User: The target is a YCII-related domain-containing protein from Actinomycetes, possibly just one domain of it, and the binder is a nanobody. How does the starting design sit on it?

Target sequence: MRFIAVLRTAEAHGFPPPELAEGIAALGAEAARSGVLVDTAGLLPVATATRVGVTAGELTVTEGPFDDPAPLGAYAVYDVTTRDEVIDWTKRFMDLHRRTWPTWEGESEIRQIFGPES

Starting nanobody: DVQLVESGGGSVQAGGSLRLSCAASGKLPSGYIMGWFRQAPGKEREGVAAGLNVGGITYYADSVKGRFTVSLDNAENTVYLQMNSLKPEDTALYYCAALLLLRGSGGGSYMKYYWGQGTQVTVSS

Co-folded model of the target and the binder:
């Protein structure tokens, strides 16, 4: 089973604490050694983003900055046996923020990725 | 690896100004954050000001807002801190910091801090 976890958080938090950066790296390395981490990355600020859309049959291209209070900031893709496994990895990730950065707020949304066609 | 070289610290009277600079050497990714932390005697290290190299995004601690200005020179890979209206409570060891997004084993990415050695700023009354 494959899942994506997407992190949304305000960009005005300032510098991440060094302890958080170290913890995230260690957790990612553990997940990779376990064979469950397919990919993970942080994203540049939403102000640098391009949106390509379709509205009323019309193709549009808009450039940042955007008025988004909690933009997408990072993602992780997991290949796991159960949904509870990805929830546990995500809880550990979010707990690093809770413990090291008391003023930080954010949300990770876990979505299952479509299986291969049969 | 990235190395950070700081300069511009010193002594000044209250109300004065100083400009710190920090040059980064080595290969930098397309996105990175550079800025300044400080540590006064008997206090914990605190973030002062930071800039992202794209998008014009900056951060300032409340205690320095309106007095300090961070700027990046992308051509020189250098971050500056202009410190105006200095107060005795600004006395501290100022560290340049860079937060880089790096690739780990297995193709993912992670964050890593790089630090300068620090430059002393002393503000006398």
């Amino acid at each position: 089973m494959r899942f994506i976890a997407v992190l949304r958080t305000a960009e005005a938090h300032g510098f991440p604490p060094p302890e958080l950066a170290e913890g995230i790296a260690a957790l990612g390395a553990e997940a990779a050694r376990s064979g469950v981490l397919v990919d993970t990355a942080g994203l540049l600020p939403v102000a640098t983003a391009t949106r390509v859309g379709v509205t009323a049959g019309e193709l549009t291209v808009t450039e940042g900055p955007f008025d988004d209070p909690a933009p997408l900031g990072a993602y992780a893709v997991y290949d796991v046996t159960t949904r509870d496994e990805v929830i546990d990895w995500t809880k550990r990730f979010m707990d690093l923020h809770r413990r090291t950065w008391p003023t930080w707020e954010g949300e990770s949304e876990i979505r299952q990725i479509f299986g291969p066609e049969s | 690896d990235v190395q950070l070289v700081e300069s511009g610290g010193g002594s000044v009277q209250a109300g004065g100004s100083l400009r710190l600079s920090c040059a980064a050497s080595g290969k930098l990714p397309s996105g990175y954050i550079m800025g300044w932390f400080r540590q006064a005697p008997g206090k914990e290290r605190e973030g002062v000001a930071a800039g992202l190299n794209v998008g014009g995004i900056t951060y300032y601690a409340d205690s320095v807002k309106g007095r300090f200005t961070v700027s990046l020179d992308n051509a020189e890979n250098t971050v500056y801190l202009q410190m105006n209206s200095l107060k005795p409570e600004d006395t501290a060891l100022y560290y340049c910091a860079a937060l880089l997004l790096l690739r780990g084993s297995g193709g993912g990415s992670y964050m890593k801090y790089y630090w300068g050695q620090g430059t002393q700023v002393t503000v006398s009354s």

Advisor: The interface is largely nonpolar. Binder I33, F37 and A50 gather around F15 in a target loop, with binder Y59 against target G14. From CDR2, L52 and I57 rest on target P45.

In CDR3, L99, M111 and Y113 cover the patch formed by target P16, P18 and A21, joined by framework W115. Binder Y113 also touches target F15 and hydrogen-bonds to the backbone of target P16. Binder Y110 meets target A25, binder L101 meets target G42, and binder S109 hydrogen-bonds to the backbone of target T40.

Numbering runs sequentially along each chain, not by an antibody scheme. All structures and binding effects here are computed, not measured.

User: What does the first trial, G108->L in the binder's CDR3, do?

Advisor: It scores level with the starting design and is not kept. Glycine only grazes target D39 and T40, whereas leucine lies against target L37 and D39. That added contact brings no clear predicted gain by itself.

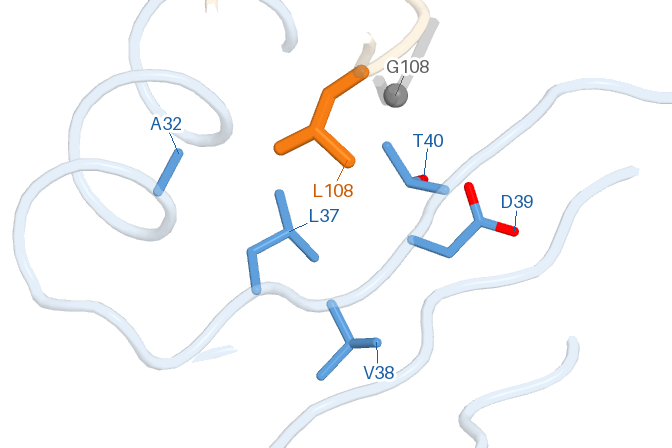
G108->L near target L37, D39 and T40, with the old side chain gray, the new one orange and target residues blue. Each close-up shows one of several predicted models, with close polar atoms joined by dashes; the text counts only contacts that most of the models share.

User: What about G35->Y in CDR1?

Advisor: Computed binding goes down, so the starting design remains the current lead. Glycine just brushes target F15. Tyrosine presses on target F15 and P16, but the nanobody shifts, and binder I33, I57 and Y59 lose their respective contacts with target F15, P45 and G14. Binder Y59 moves onto target F15 instead. The ring probably needs more room than this spot offers.

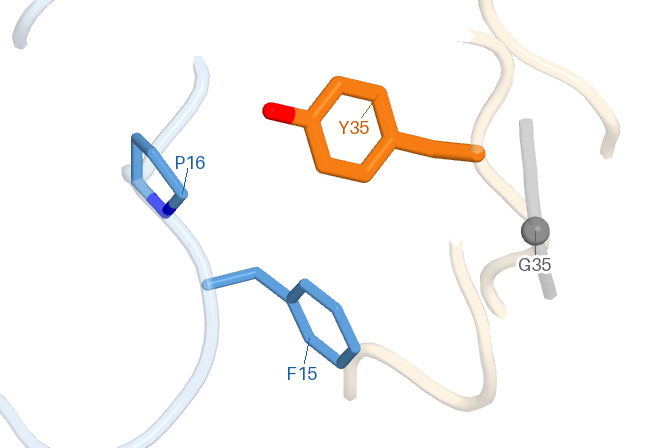
G35->Y beside target F15 and P16.

User: How does G31->A + G108->L + S109->A + M111->L fare?

Advisor: It ranks better and becomes the current lead. Binder A31 sets a methyl group against target L44, which glycine hardly reached, and binder L108 again meets target L37 and D39. Binder A109 gives up the hydrogen bonding to target T40, while binder L111 covers target P16 and A21 as methionine did. Elsewhere, binder Y59 gains target F15 and binder Y113 gains target P17. Closer nonpolar packing may explain the result, but this trial cannot single out one edit.

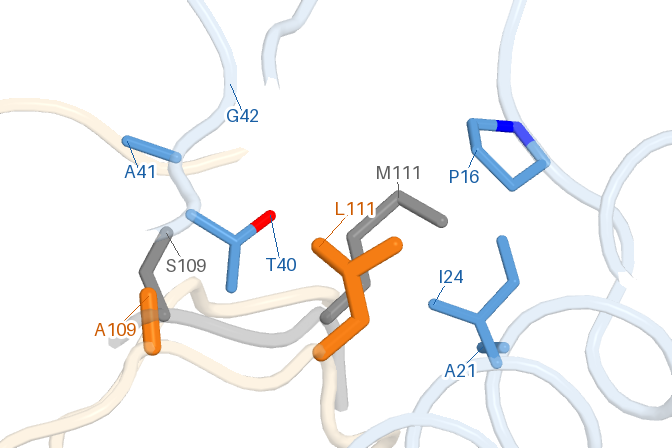
M111->L and S109->A with target P16, A21, T40 and A41.

User: And G55->R in CDR2?

Advisor: This scores below the current lead and is dropped. Where glycine skims target T48, arginine leans on it and hydrogen-bonds to the backbones of target A47 and G64. However, binder L111 comes away from target P16 and A21, and binder Y113 from target P17. The new polar contacts seem not to repay that lost packing.

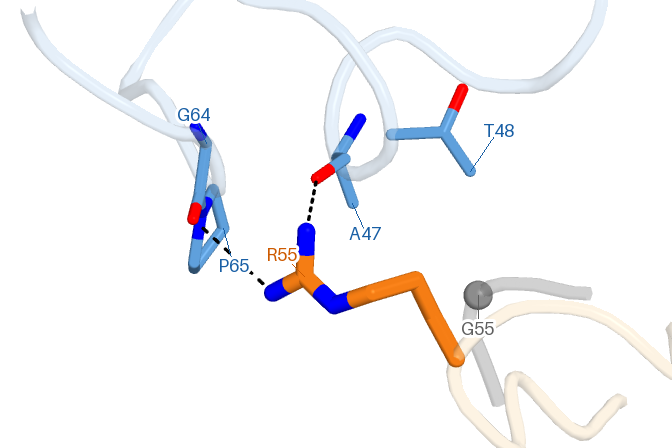
G55->R among target A47, T48, G64 and P65.

User: What happens with G106->N in CDR3?

Advisor: The edit is predicted to be advantageous and is carried forward. Glycine has no lasting contact with the target, and asparagine only brushes target A32, so the contacts do not explain the gain. Replacing a flexible glycine might steady the loop.

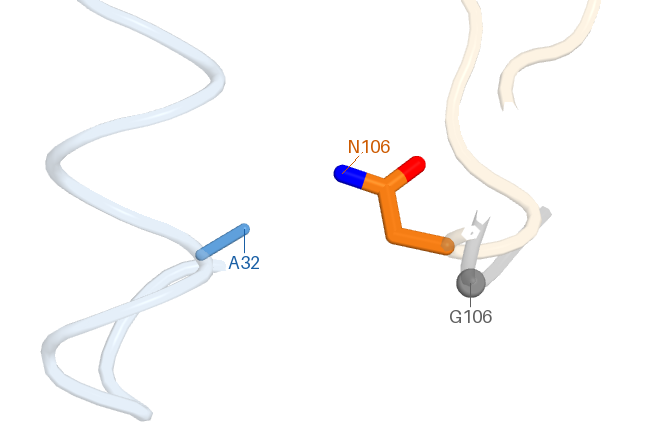
G106->N near target A32.

User: How about I57->V in CDR2?

Advisor: Computed binding is about unchanged, and the current lead keeps isoleucine. Both branched side chains rest on target F15 and P45, so isoleucine's extra carbon appears to matter little.

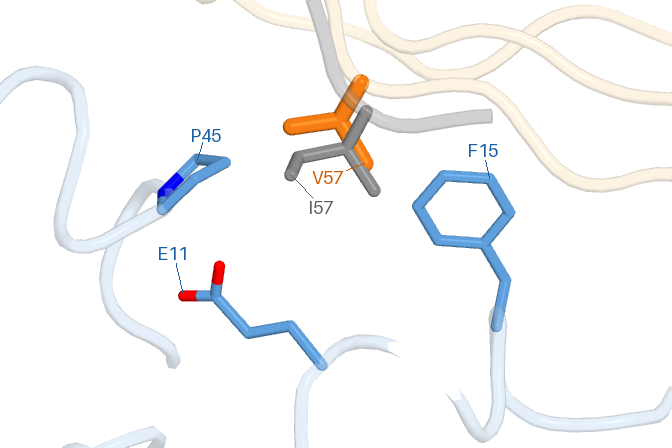
I57->V with target E11, F15 and P45.

User: What comes of L52->R + G55->K + L108->P + Y113->F?

Advisor: It ranks far worse and is discarded. In the current lead, binder L52 sits against target F15, L44 and P45, binder G55 skims target P45 and T48, and binder L108 meets target L37 and D39. Binder Y113 hydrogen-bonds to the target P16 backbone and lies across target P17, P18 and A21.

The variant cannot be placed reliably, so its contacts are unknown. It brings positive charges toward a nonpolar patch, constrains CDR3 with proline and removes the tyrosine hydroxyl. Any of these could contribute.

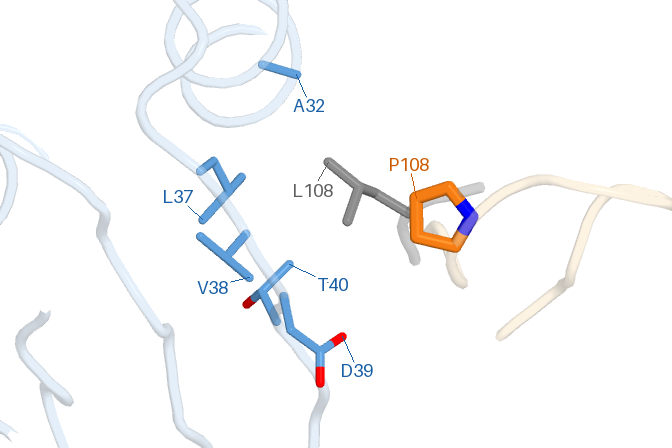
L108->P near target L37, D39 and T40, with the variant overlaid on the earlier design's pose.

User: What if A31->G restores the original glycine?

Advisor: Computed binding falls steeply, so alanine stays. The contact with target L44 disappears. Binder Y59 also loses target F15, and binder L111 loses target P16 and A21, although binder F37 picks up target F15. This isolates one of the earlier combined edits and suggests that a single methyl group helps seat the wider interface, perhaps also by stiffening CDR1.

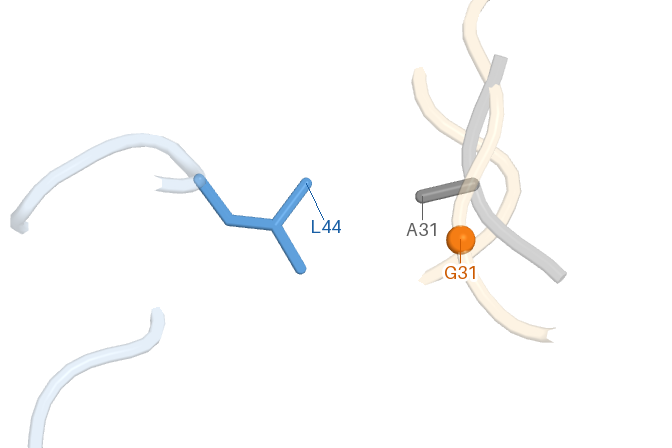
A31->G beside target L44.

User: And A109->S, restoring the original serine?

Advisor: It is predicted to be tolerated, with no real gain, and alanine is retained. Alanine lightly touches target T40, while serine hydrogen-bonds to its backbone, and binder V54 gains contact with target L44. The bond may only repay the cost of taking the hydroxyl out of water.

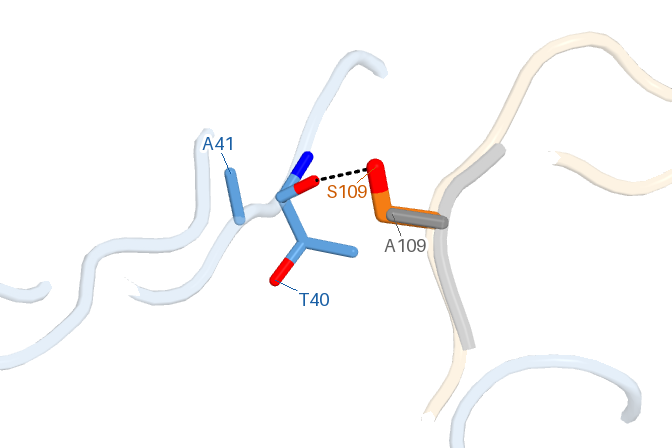
A109->S next to target T40 and A41.

User: What does Y113->R do in CDR3?

Advisor: It is predicted to be severely damaging and is not kept. Tyrosine lays its ring over target P17, P18 and A21 while hydrogen-bonding to the target P16 backbone. With arginine, no dependable placement of the nanobody emerges. Aromatic rings pair well with prolines, and a flexible, charged side chain probably cannot reproduce that fit.

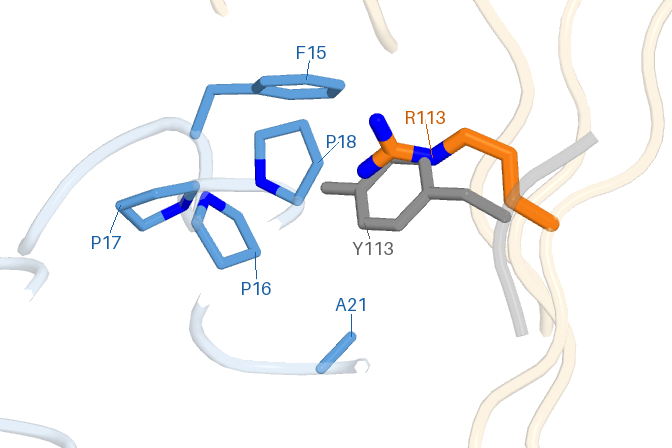
Y113->R with target F15, P16, P17, P18 and A21.

User: How does A50->L + L52->H + I57->H in CDR2 compare?

Advisor: It scores above the current lead and replaces it. Binder L50 offers target F15 a larger nonpolar side chain than alanine did. Binder H52 keeps target F15 and P45 but lets go of target L44. Binder H57 likewise keeps target F15 and P45, and adds packing against target E11 and a hydrogen bond to its backbone. A snugger enclosure of target F15 is plausible, though the edits are not separated here.

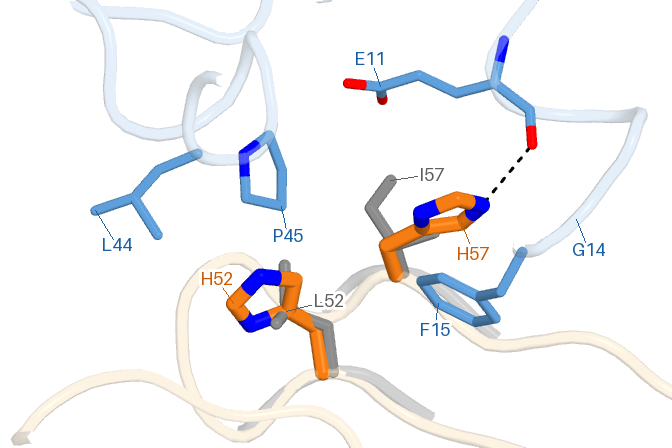
I57->H and L52->H around target E11, F15, L44 and P45.

User: What about reversing one of those, with H57->I?

Advisor: The two rank about equally, so histidine stays. Isoleucine still touches target E11, F15 and P45 but cannot make the backbone hydrogen bond. That bond therefore looks dispensable, and the preceding gain more likely comes from binder L50, H52 or both.

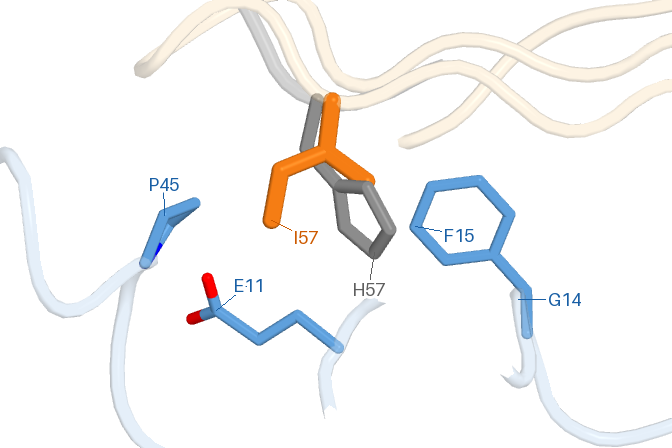
H57->I near target E11, G14, F15 and P45.

User: What is the effect of L101->Q in CDR3?

Advisor: Computed binding goes up, making this the current lead. Leucine by now only grazes target G42. Glutamine fits against target A41 and G42 and hydrogen-bonds to the latter's backbone, while binder A109 settles onto target A41. These small target residues leave the strand's backbone accessible, which probably suits an amide better than a branched hydrocarbon.

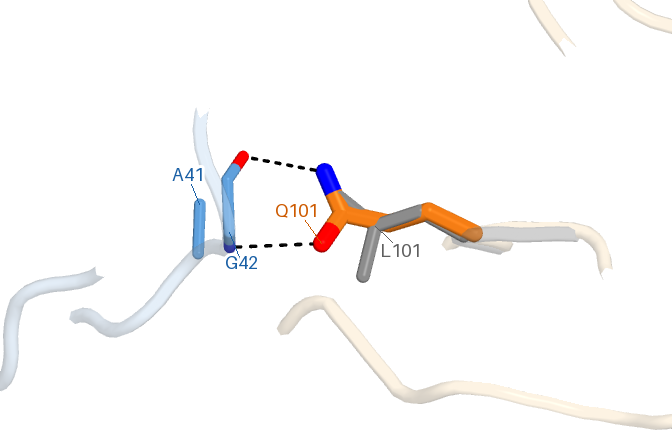
L101->Q beside target A41 and G42.

User: And Q101->M + N106->S + A109->G + Y113->R?

Advisor: That scores far below the current lead and is set aside. The model finds no trustworthy arrangement, so there are no new contacts to compare. The edits remove the amide that bonds to target G42, the asparagine near target A32, the methyl on target A41 and the ring on the target prolines. Y113->R was very damaging alone in the predictions and could suffice here, leaving the other edits unjudged.

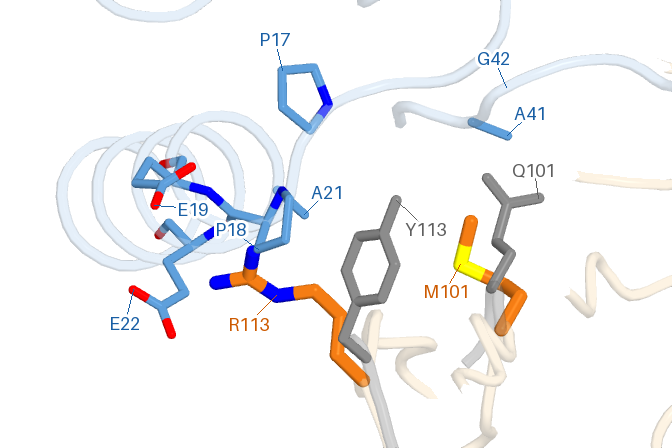
Y113->R and Q101->M near target P17, P18, A21, A41 and G42, with the variant overlaid on the earlier design's pose.

User: How does G55->S + H57->R + Y113->K turn out?

Advisor: It ranks much worse, and the current lead stands. Before the edits, binder G55 skims target A47 and T48, binder H57 engages target E11, F15 and P45, and binder Y113 covers the target prolines. Afterward, the nanobody's position is too uncertain to read contacts. Losing the tyrosine is again a likely cause, although the other edits may contribute.

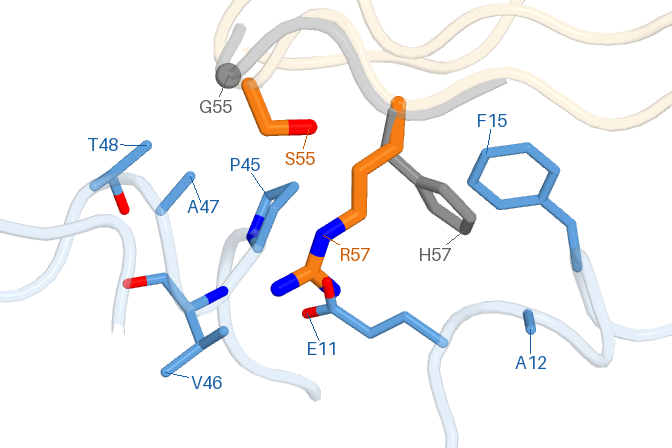
H57->R and G55->S near target E11, F15, P45, A47 and T48, with the variant overlaid on the earlier design's pose.

User: Which design comes out best overall?

Advisor: The one reached with L101->Q, which carries G31->A + A50->L + L52->H + I57->H + L101->Q + G106->N + G108->L + S109->A + M111->L. It ranks far better than the start, and its interface is predicted with confidence.

Final nanobody: DVQLVESGGGSVQAGGSLRLSCAASGKLPSAYIMGWFRQAPGKEREGVALGHNVGGHTYYADSVKGRFTVSLDNAENTVYLQMNSLKPEDTALYYCAALLQLRGSNGLAYLKYYWGQGTQVTVSS

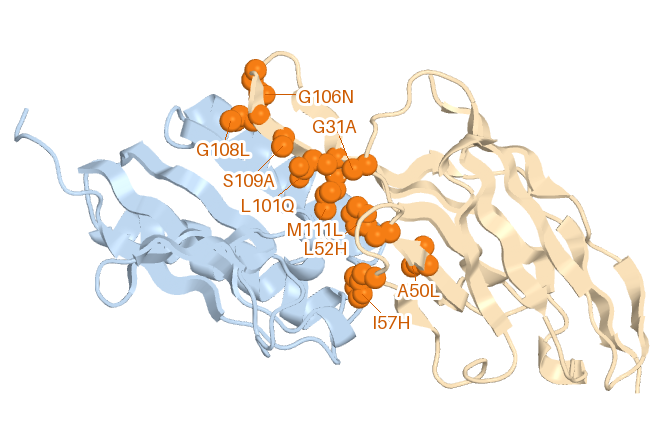
The whole final complex, with the target pale blue, the binder pale orange and side chains that differ from the start as orange spheres.

User: What does this target want from a binder?

Advisor: The predictions favor close, mostly uncharged packing around the target's F15 to P18 loop and its L44 and P45. Single edits support alanine at binder 31 against target L44, glutamine at binder 101 bonding to the target G42 backbone, and tyrosine at binder 113 across the target prolines. Asparagine at binder 106 is also favored, for unclear reasons.

Binder L50 and H52 on target F15, and binder L111 on target P16 and A21, have support only within combined edits. Other binder positions are more forgiving: 57 accepts isoleucine, valine or histidine, 108 glycine or leucine, and 109 alanine or serine.

The predictions disfavor glycine at binder 31, a bulky ring at 35, arginine at 55 and a positively charged replacement for binder Y113. They also argue against adding a contact or hydrogen bond at the expense of packing that is already in place.